# Side-chain preferences of a nanobody against a DUF2750 protein

A tryptophan carried on a loop is the most distinctive residue of the site examined here, on a DUF2750 domain-containing protein from Bacillota. Its broad ring offers a packing surface, while nearby strands and loops mix aromatic, acidic and polar side chains. All structures and outcomes described here are computed predictions, and none has been measured.

Target sequence: MRRYAYLKEPIKTNKKDYIYKIMLYQTKKDGVYLFMYCKKDAVQCSFDYWYKTVEDVYEDWNDLVNEKGWISIDDPLPYCQHDAFLPIRVKGRDIGEPQWGKLEILENGKWKEYISD

Starting nanobody (VHH): QVQLVESGGGLVQPGGSLRLSCAASGFKFFFKMINWVRQPPGKGLEWVSDIRVDTGTSTYVDSVEGRFTIIRDNDKKMVYLQMTSLKTEDTAVYYCAKDTDPLKEQFKDHEGQGTQVTVSS

Co-folded model of the target and the binder:
């Protein structure tokens, strides 16, 4: 299960970045992943954290989320990146031969080269 | 479950080079970022660099940009920090870390003992 939200205001990190949106990904047995994005249109996260429960995420973040609230998004396709807003994968991961640093995106039923930001 | 072990520190002169190593075990899909942080003498932890392990995309704190390079080797399950043009202000204990909390002033999610880097004449 995945939900994402935009923040009311960008939040300055203890790095040189600002967070504009977040996504939670609830697993069946491994807790909840929180992904944080440094651009409103970012496809992949810049930060990731772990929480035990979704309620723990809400405790930290609900007051920071904008008026649209949390928005549901489908789970990633098989072998696709869990933090991505598009169906992207590491090339060859589907056959157990990952080419790290090379990404593909699914467009119109075909896998094409994807250049990350 | 993820264990991170630092090594490769030492004593170097200003302008010198050093490569730190971070041996990682138990990599899981949800830990996408590995960080280097450092603790200068008598100070708190400060963030140095990160890398996204699946893509290799990296960022750096301004004071080390152009001098430090974070490198992954997924086959060896290693992350490195290649340091060049070292300065006395780079003296610190260096840690690799996961689960950094960008909303907090301190990074508390390192598990290793760190590796000492001393830059001195």
């Amino acid at each position: 299960m995945r939900r994402y939200a935009y923040l009311k205001e960008p939040i300055k990190t203890n790095k040189k970045d600002y967070i504009y949106k977040i996504m939670l990904y609830q697993t069946k047995k491994d807790g909840v992943y929180l992904f944080m994005y440094c651009k409103k249109d970012a496809v992949q996260c810049s930060f990731d954290y772990w929480y035990k429960t979704v309620e723990d995420v809400y405790e930290d973040w609900n007051d920071l989320v904008n008026e649209k609230g949390w928005i549901s998004i489908d789970d990633p396709l098989p072998y696709c990146q869990h933090d991505a807003f598009l169906p992207i994968r590491v090339k060859g991961r589907d056959i157990g031969e990952p080419q790290w640093g090379k990404l593909e995106i699914l467009e119109n039923g075909k896998w094409k080269e994807y250049i990350s930001d | 479950q993820v264990q991170l072990v630092e090594s490769g520190g030492g004593l170097v002169q200003p302008g010198g080079s050093l490569r730190l190593s971070c041996a990682a075990s138990g990599f899981k899909f949800f830990f996408k970022m590995i960080n280097w942080v450092r603790q200068p003498p008598g100070k708190g932890l400060e963030w140095v660099s990160d890398i996204r392990v699946d893509t290799g995309t990296s960022t750096y704190v301004d004071s080390v940009e152009g001098r430090f390079t974070i490198i992954r080797d997924n086959d060896k399950k290693m992350v490195y920090l290649q340091m060049t043009s070292l300065k006395t202000e780079d003296t610190a204990v260096y840690y690799c870390a996961k689960d950094t909390d960008p909303l907090k002033e301190q990074f508390k999610d390192h598990e290793g003992q760190g590796t000492q880097v001393t830059v001195s004449s």

Numbering is sequential along each chain and follows no antibody scheme. In the starting model, the nanobody's first binding loop meets the target's strands through F30, K32 and M33. The second loop, including R52, D54 and T55, reaches the region around target D83 and the tryptophan, W100. The third, including D101, P102 and L103, lies against target I19, M36, Y49 and W61. Every swap is made in the binder, and each trial is compared with the baseline, the best design up to that point.

## 1. F30I and R52E

The pairing of F30I and R52E appears detrimental to predicted binding. In the baseline, F30 rests on target Y33, while R52 lies against target Q44 and forms a salt bridge with target D83. The variant cannot be placed reliably. Glutamate would plausibly repel that aspartate, but the loss of the aromatic ring may also contribute.

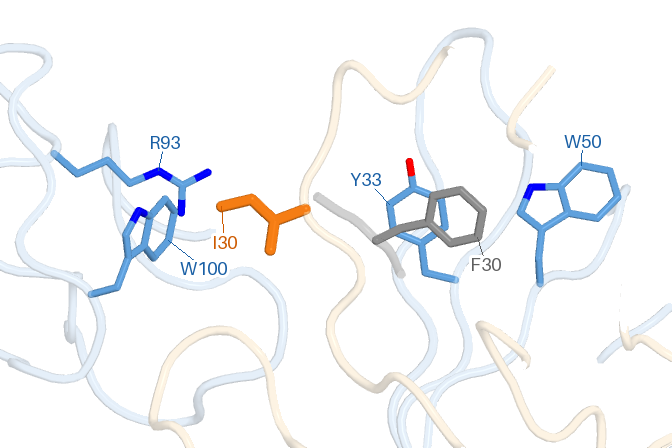
F30I overlaid on the baseline pose, with the old side chain gray, the new one orange, and target Y33, W50, R93 and W100 blue. Throughout, dashed lines are the polar contacts of just the one model drawn; the description keeps to bonds found in a majority of the models.

## 2. K32Q and P102D

The variant with K32Q and P102D shows reduced binding in the prediction. K32 touches target D48 and D83 and hydrogen bonds to the former through its backbone, while P102 sits on target I19 and M36. No dependable pose emerges after the swaps. Removing a positive charge near acids and adding a negative one near nonpolar residues could each be costly.

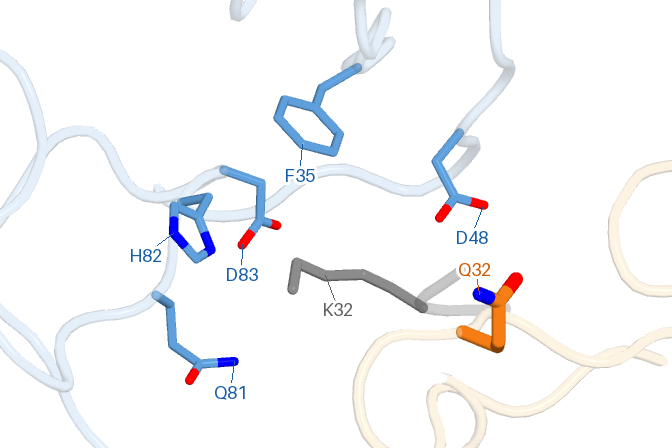
K32Q overlaid on the baseline pose, with target D48, Q81, H82 and D83.

## 3. L103W

With L103W, the modelled interaction is undermined. The binder's leucine packs against W61 in a target helix, and the tryptophan's contacts are uncertain. The larger, rigid ring may not fit the space that leucine occupies.

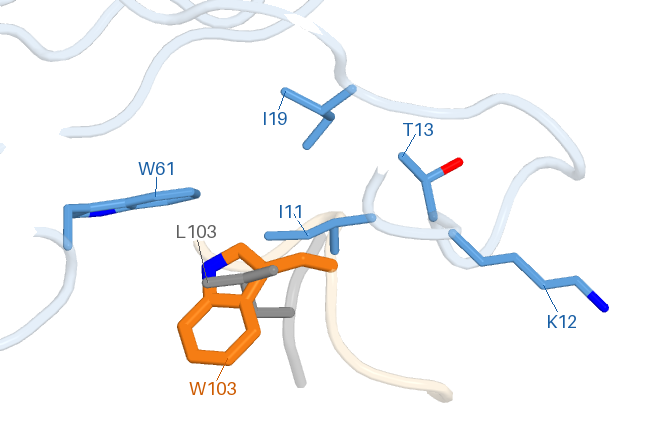
Binder L103W with target I11, I19 and W61.

## 4. T55W

Taken on its own, T55W appears to disfavor predicted binding. T55, in the second loop, rests against L103 on a target strand. Although a leucine could in principle welcome a more hydrophobic partner, the variant has no trustworthy placement, and excess bulk is one possible reason.

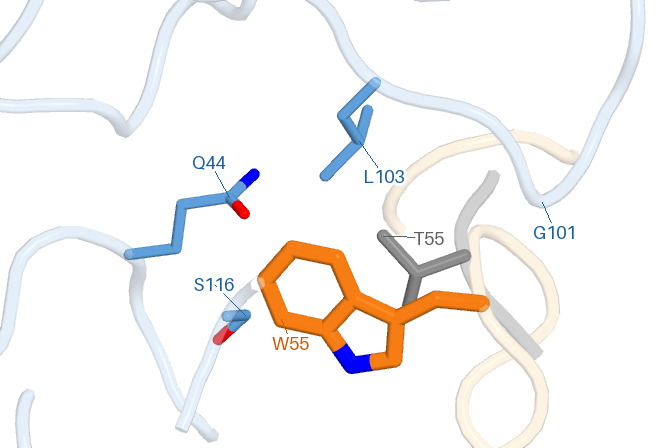
T55W with target Q44, G101, L103 and S116.

## 5. F107Y

F107Y appears detrimental to computed binding. The third-loop phenylalanine lies against target N14, whereas the tyrosine's position is unresolved. The swap adds only a hydroxyl, which can be costly to bury without a partner, but the contacts do not establish a cause.

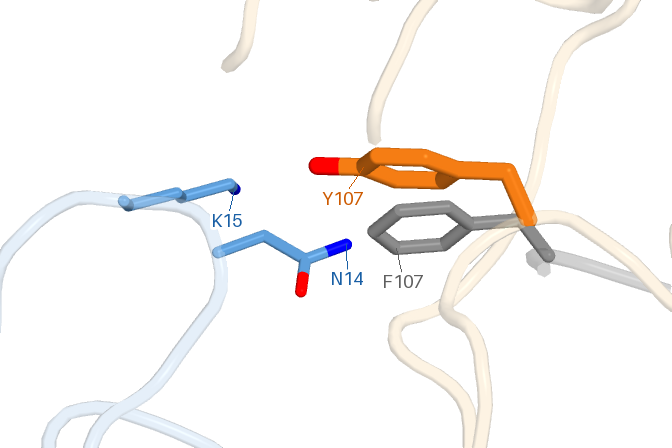
F107Y with target N14 and K15.

## 6. D101E

The D101E variant is predicted to bind the target less well. D101 packs against Y49 on a target strand, and no reliable contacts can be assigned to its replacement. Because glutamate keeps the charge, the difficulty probably lies in its added length or flexibility.

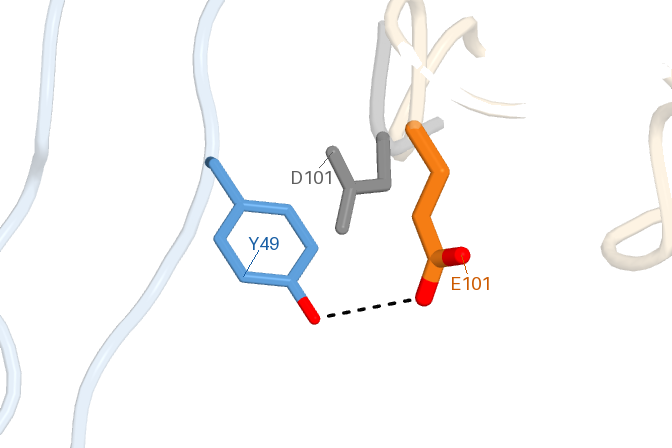
D101E with target Y49.

## 7. D101F

Owing to D101F, the predicted interaction is weakened. A phenyl ring might be expected to stack on target Y49, where the aspartate rests, yet the model settles on no convincing arrangement. Together with the glutamate result, this suggests that a short side chain suits the position. The starting design remains the baseline.

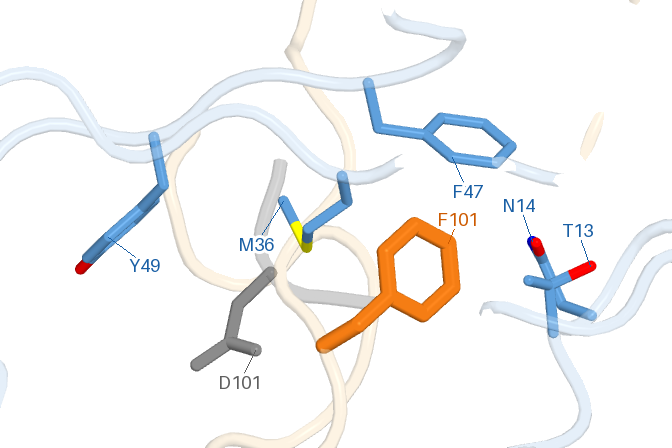
D101F with target M36, F47 and Y49.

## 8. K32F and G56Y

Taken together, K32F and G56Y appear to favor predicted binding. Position 32 exchanges its contacts with target D48 and D83 for packing against the strand aromatics Y33 and W50. At position 56, where glycine has no steady contact, tyrosine reaches target W100.

The first loop also changes partners. Binder F30 leaves target Y33 for W100, binder F31 meets target H82, and binder K28 meets target D30. Broader aromatic packing plausibly explains the gain, although neither swap can be credited alone. Both enter the baseline.

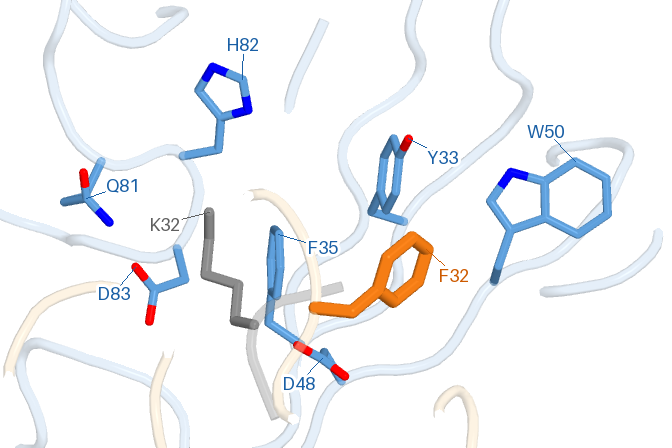
K32F with target Y33, D48, W50 and D83.

## 9. V53A

V53A appears beneficial to modelled binding and is carried forward. This second-loop valine only grazes target Q81 and W100, and alanine retains just a glancing contact with the tryptophan. These contacts do not explain the gain, though a smaller side chain may let its neighbours settle more comfortably.

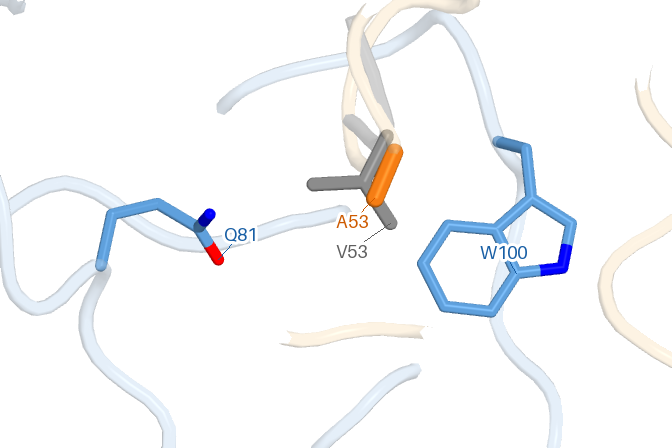
V53A with target Q81 and W100.

## 10. P102D

The P102D variant shows greatly reduced predicted binding. In the current baseline, the proline nestles against target T13, M36 and F47, while its backbone hydrogen bonds with target N14. The aspartate variant lacks a credible pose. A carboxylate probably suits this largely nonpolar patch poorly, and the loop also loses the restraint of the proline ring.

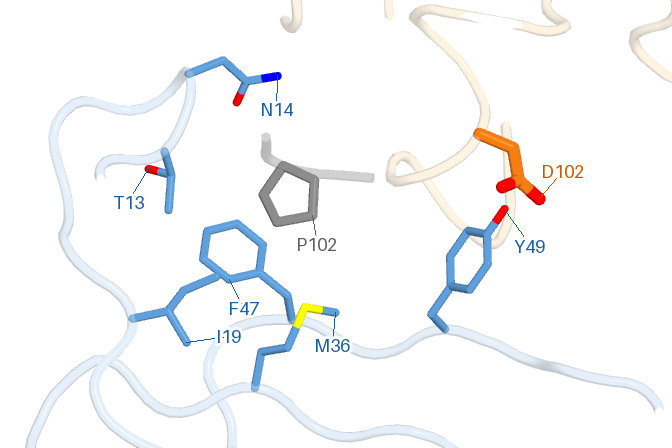
P102D overlaid on the baseline pose, with target T13, N14, M36 and F47.

## 11. T100I and P102G

With T100I and P102G, the computed interaction is severely undermined. Isoleucine packs against target F47, whereas threonine only brushes target D48 and Y49. Glycine, however, gives up the proline's packing and hydrogen bonding and merely skims target K12 and N14. Binder D99 also loses its hydrogen bond to the backbone of target W50. Removal of the proline is a plausible cause, but the isoleucine's share cannot be separated.

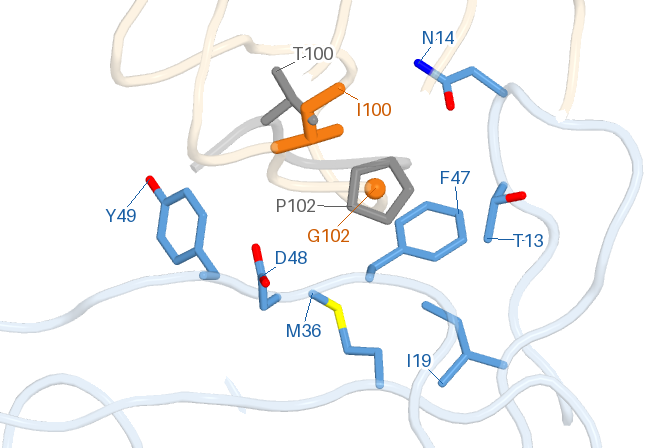
T100I and P102G with target N14, M36, F47, D48 and Y49.

## 12. D54K

Taken on its own, D54K appears to disfavor predicted binding strongly. D54 hydrogen bonds to target Q44 and Q81, and its backbone pairs with that of target G101. It also lies near the like charge of target D83, which might seem to invite a lysine. Nevertheless, the variant cannot be positioned with confidence, suggesting that a short hydrogen-bond acceptor matters more here than charge complementarity.

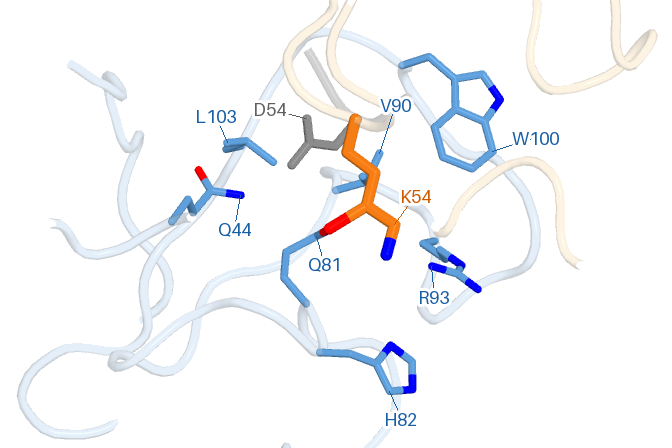
D54K with target Q44, Q81, R93 and W100.

## 13. M33G and L103G

The combination of M33G and L103G appears highly detrimental to modelled binding. M33 lies along target strand residues S46, F47 and D48, with a backbone hydrogen bond to the last, and binder L103 contacts target I11 and W61. With glycines in their place, no reliable complex emerges. Lost hydrophobic packing and looser loops are likely causes, in unknown proportion between the positions.

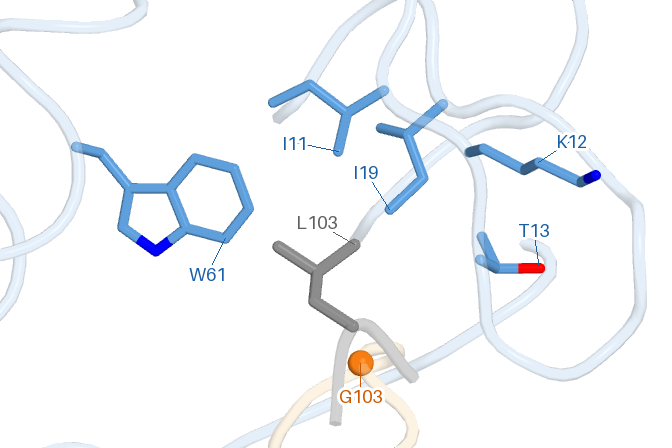
Binder L103G overlaid on the baseline pose, with target I11, I19 and W61.

## 14. D54T

The D54T variant shows sharply reduced binding in the model. Threonine keeps the hydrogen bonds to target Q81 and G101, adds packing against target V90 and W100, and removes the like-charge approach to target D83. Binder D75 also gains a hydrogen bond to target W100.

Against this, the bond to target Q44 disappears, binder M33 no longer packs against target D48, and binder D99 releases the backbone of target W50. As with lysine, the inference is that aspartate's particular hydrogen bonding helps to seat the binder, and that added packing does not compensate for it.

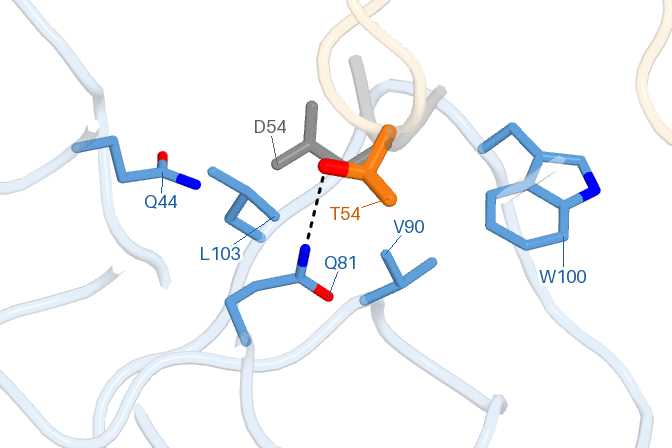
D54T with target Q44, Q81, V90 and W100.

## 15. F32R

Due to F32R, the predicted interaction is reinforced, and the swap joins the baseline. Phenylalanine contacts target Y33 and W50. Arginine gives up the latter, keeps the former and forms a salt bridge with target D48. Its long chain and flat, charged end seem to serve the aromatic and acidic neighbours at once, which neither lysine nor phenylalanine does in the earlier models.

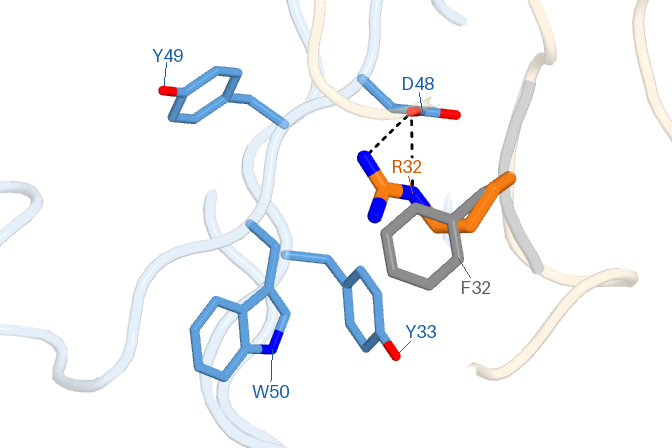
F32R with target Y33, D48, Y49 and W50.

## 16. M33D

By itself, M33D appears to disfavor computed binding heavily. The backbone hydrogen bond to target D48 survives, but methionine's packing along target S46, F47 and D48 is lost, and the new carboxylate sits close to that same acid. Lost packing and charge repulsion probably act together, and methionine is retained.

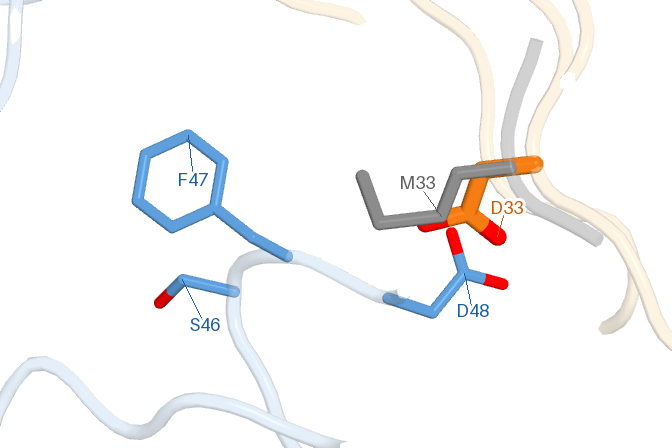
M33D with target S46, F47 and D48.

## 17. P102D

P102D, now made alongside binder R32, appears highly detrimental to predicted binding. The baseline proline still rests on target T13, M36 and F47 and shares a backbone hydrogen bond with target N14, while the variant's placement is again uncertain. The arginine in the first loop does not seem to make this patch more tolerant of aspartate.

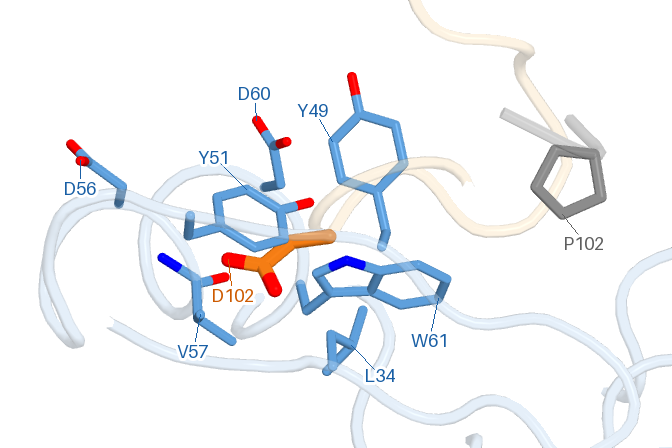
P102D overlaid on the baseline pose, with target Y49, Y51, D60 and W61.

## The final design and the target's preferences

The best design is the baseline established in trial 15. It differs from the start by K32R, V53A and G56Y, is predicted to bind far better, and has a confidently modelled interface.

Final nanobody: QVQLVESGGGLVQPGGSLRLSCAASGFKFFFRMINWVRQPPGKGLEWVSDIRADTYTSTYVDSVEGRFTIIRDNDKKMVYLQMTSLKTEDTAVYYCAKDTDPLKEQFKDHEGQGTQVTVSS

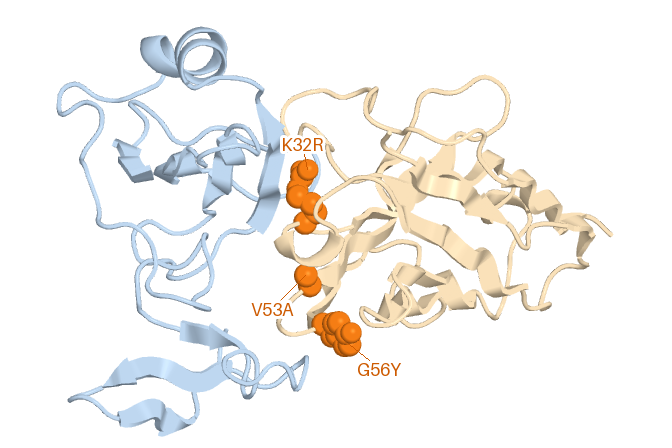
The whole final complex, with the target pale blue, the binder pale orange, and the side chains changed by K32R, V53A and G56Y as orange spheres.

Along the target's strands, the predictions favor an arginine at binder position 32, spanning target Y33 and D48, and a long nonpolar side chain such as methionine at 33. Around target W100 they favor aromatic packing from binder F30 and Y56, although neither is tested alone. The second loop does best with a small residue at 53, aspartate at 54 for target Q44 and Q81, and a compact side chain at 55.

In the third loop, the favored arrangement keeps the short aspartate at 101, proline at 102 against target M36 and F47, leucine at 103 against target I11 and W61, and phenylalanine at 107. Salt bridges from binder D50, R52 and D62 to target K15, D83 and K16, respectively, appear in both the starting and final models, though their separate contributions are unknown.

The predictions argue against acidic side chains at binder positions 33 and 102, tryptophan at 55 or 103, and stripping the packing residues down to glycine. They also caution against replacing binder D54 merely to relieve a nearby like charge, since its hydrogen bonding appears to be worth more than that relief.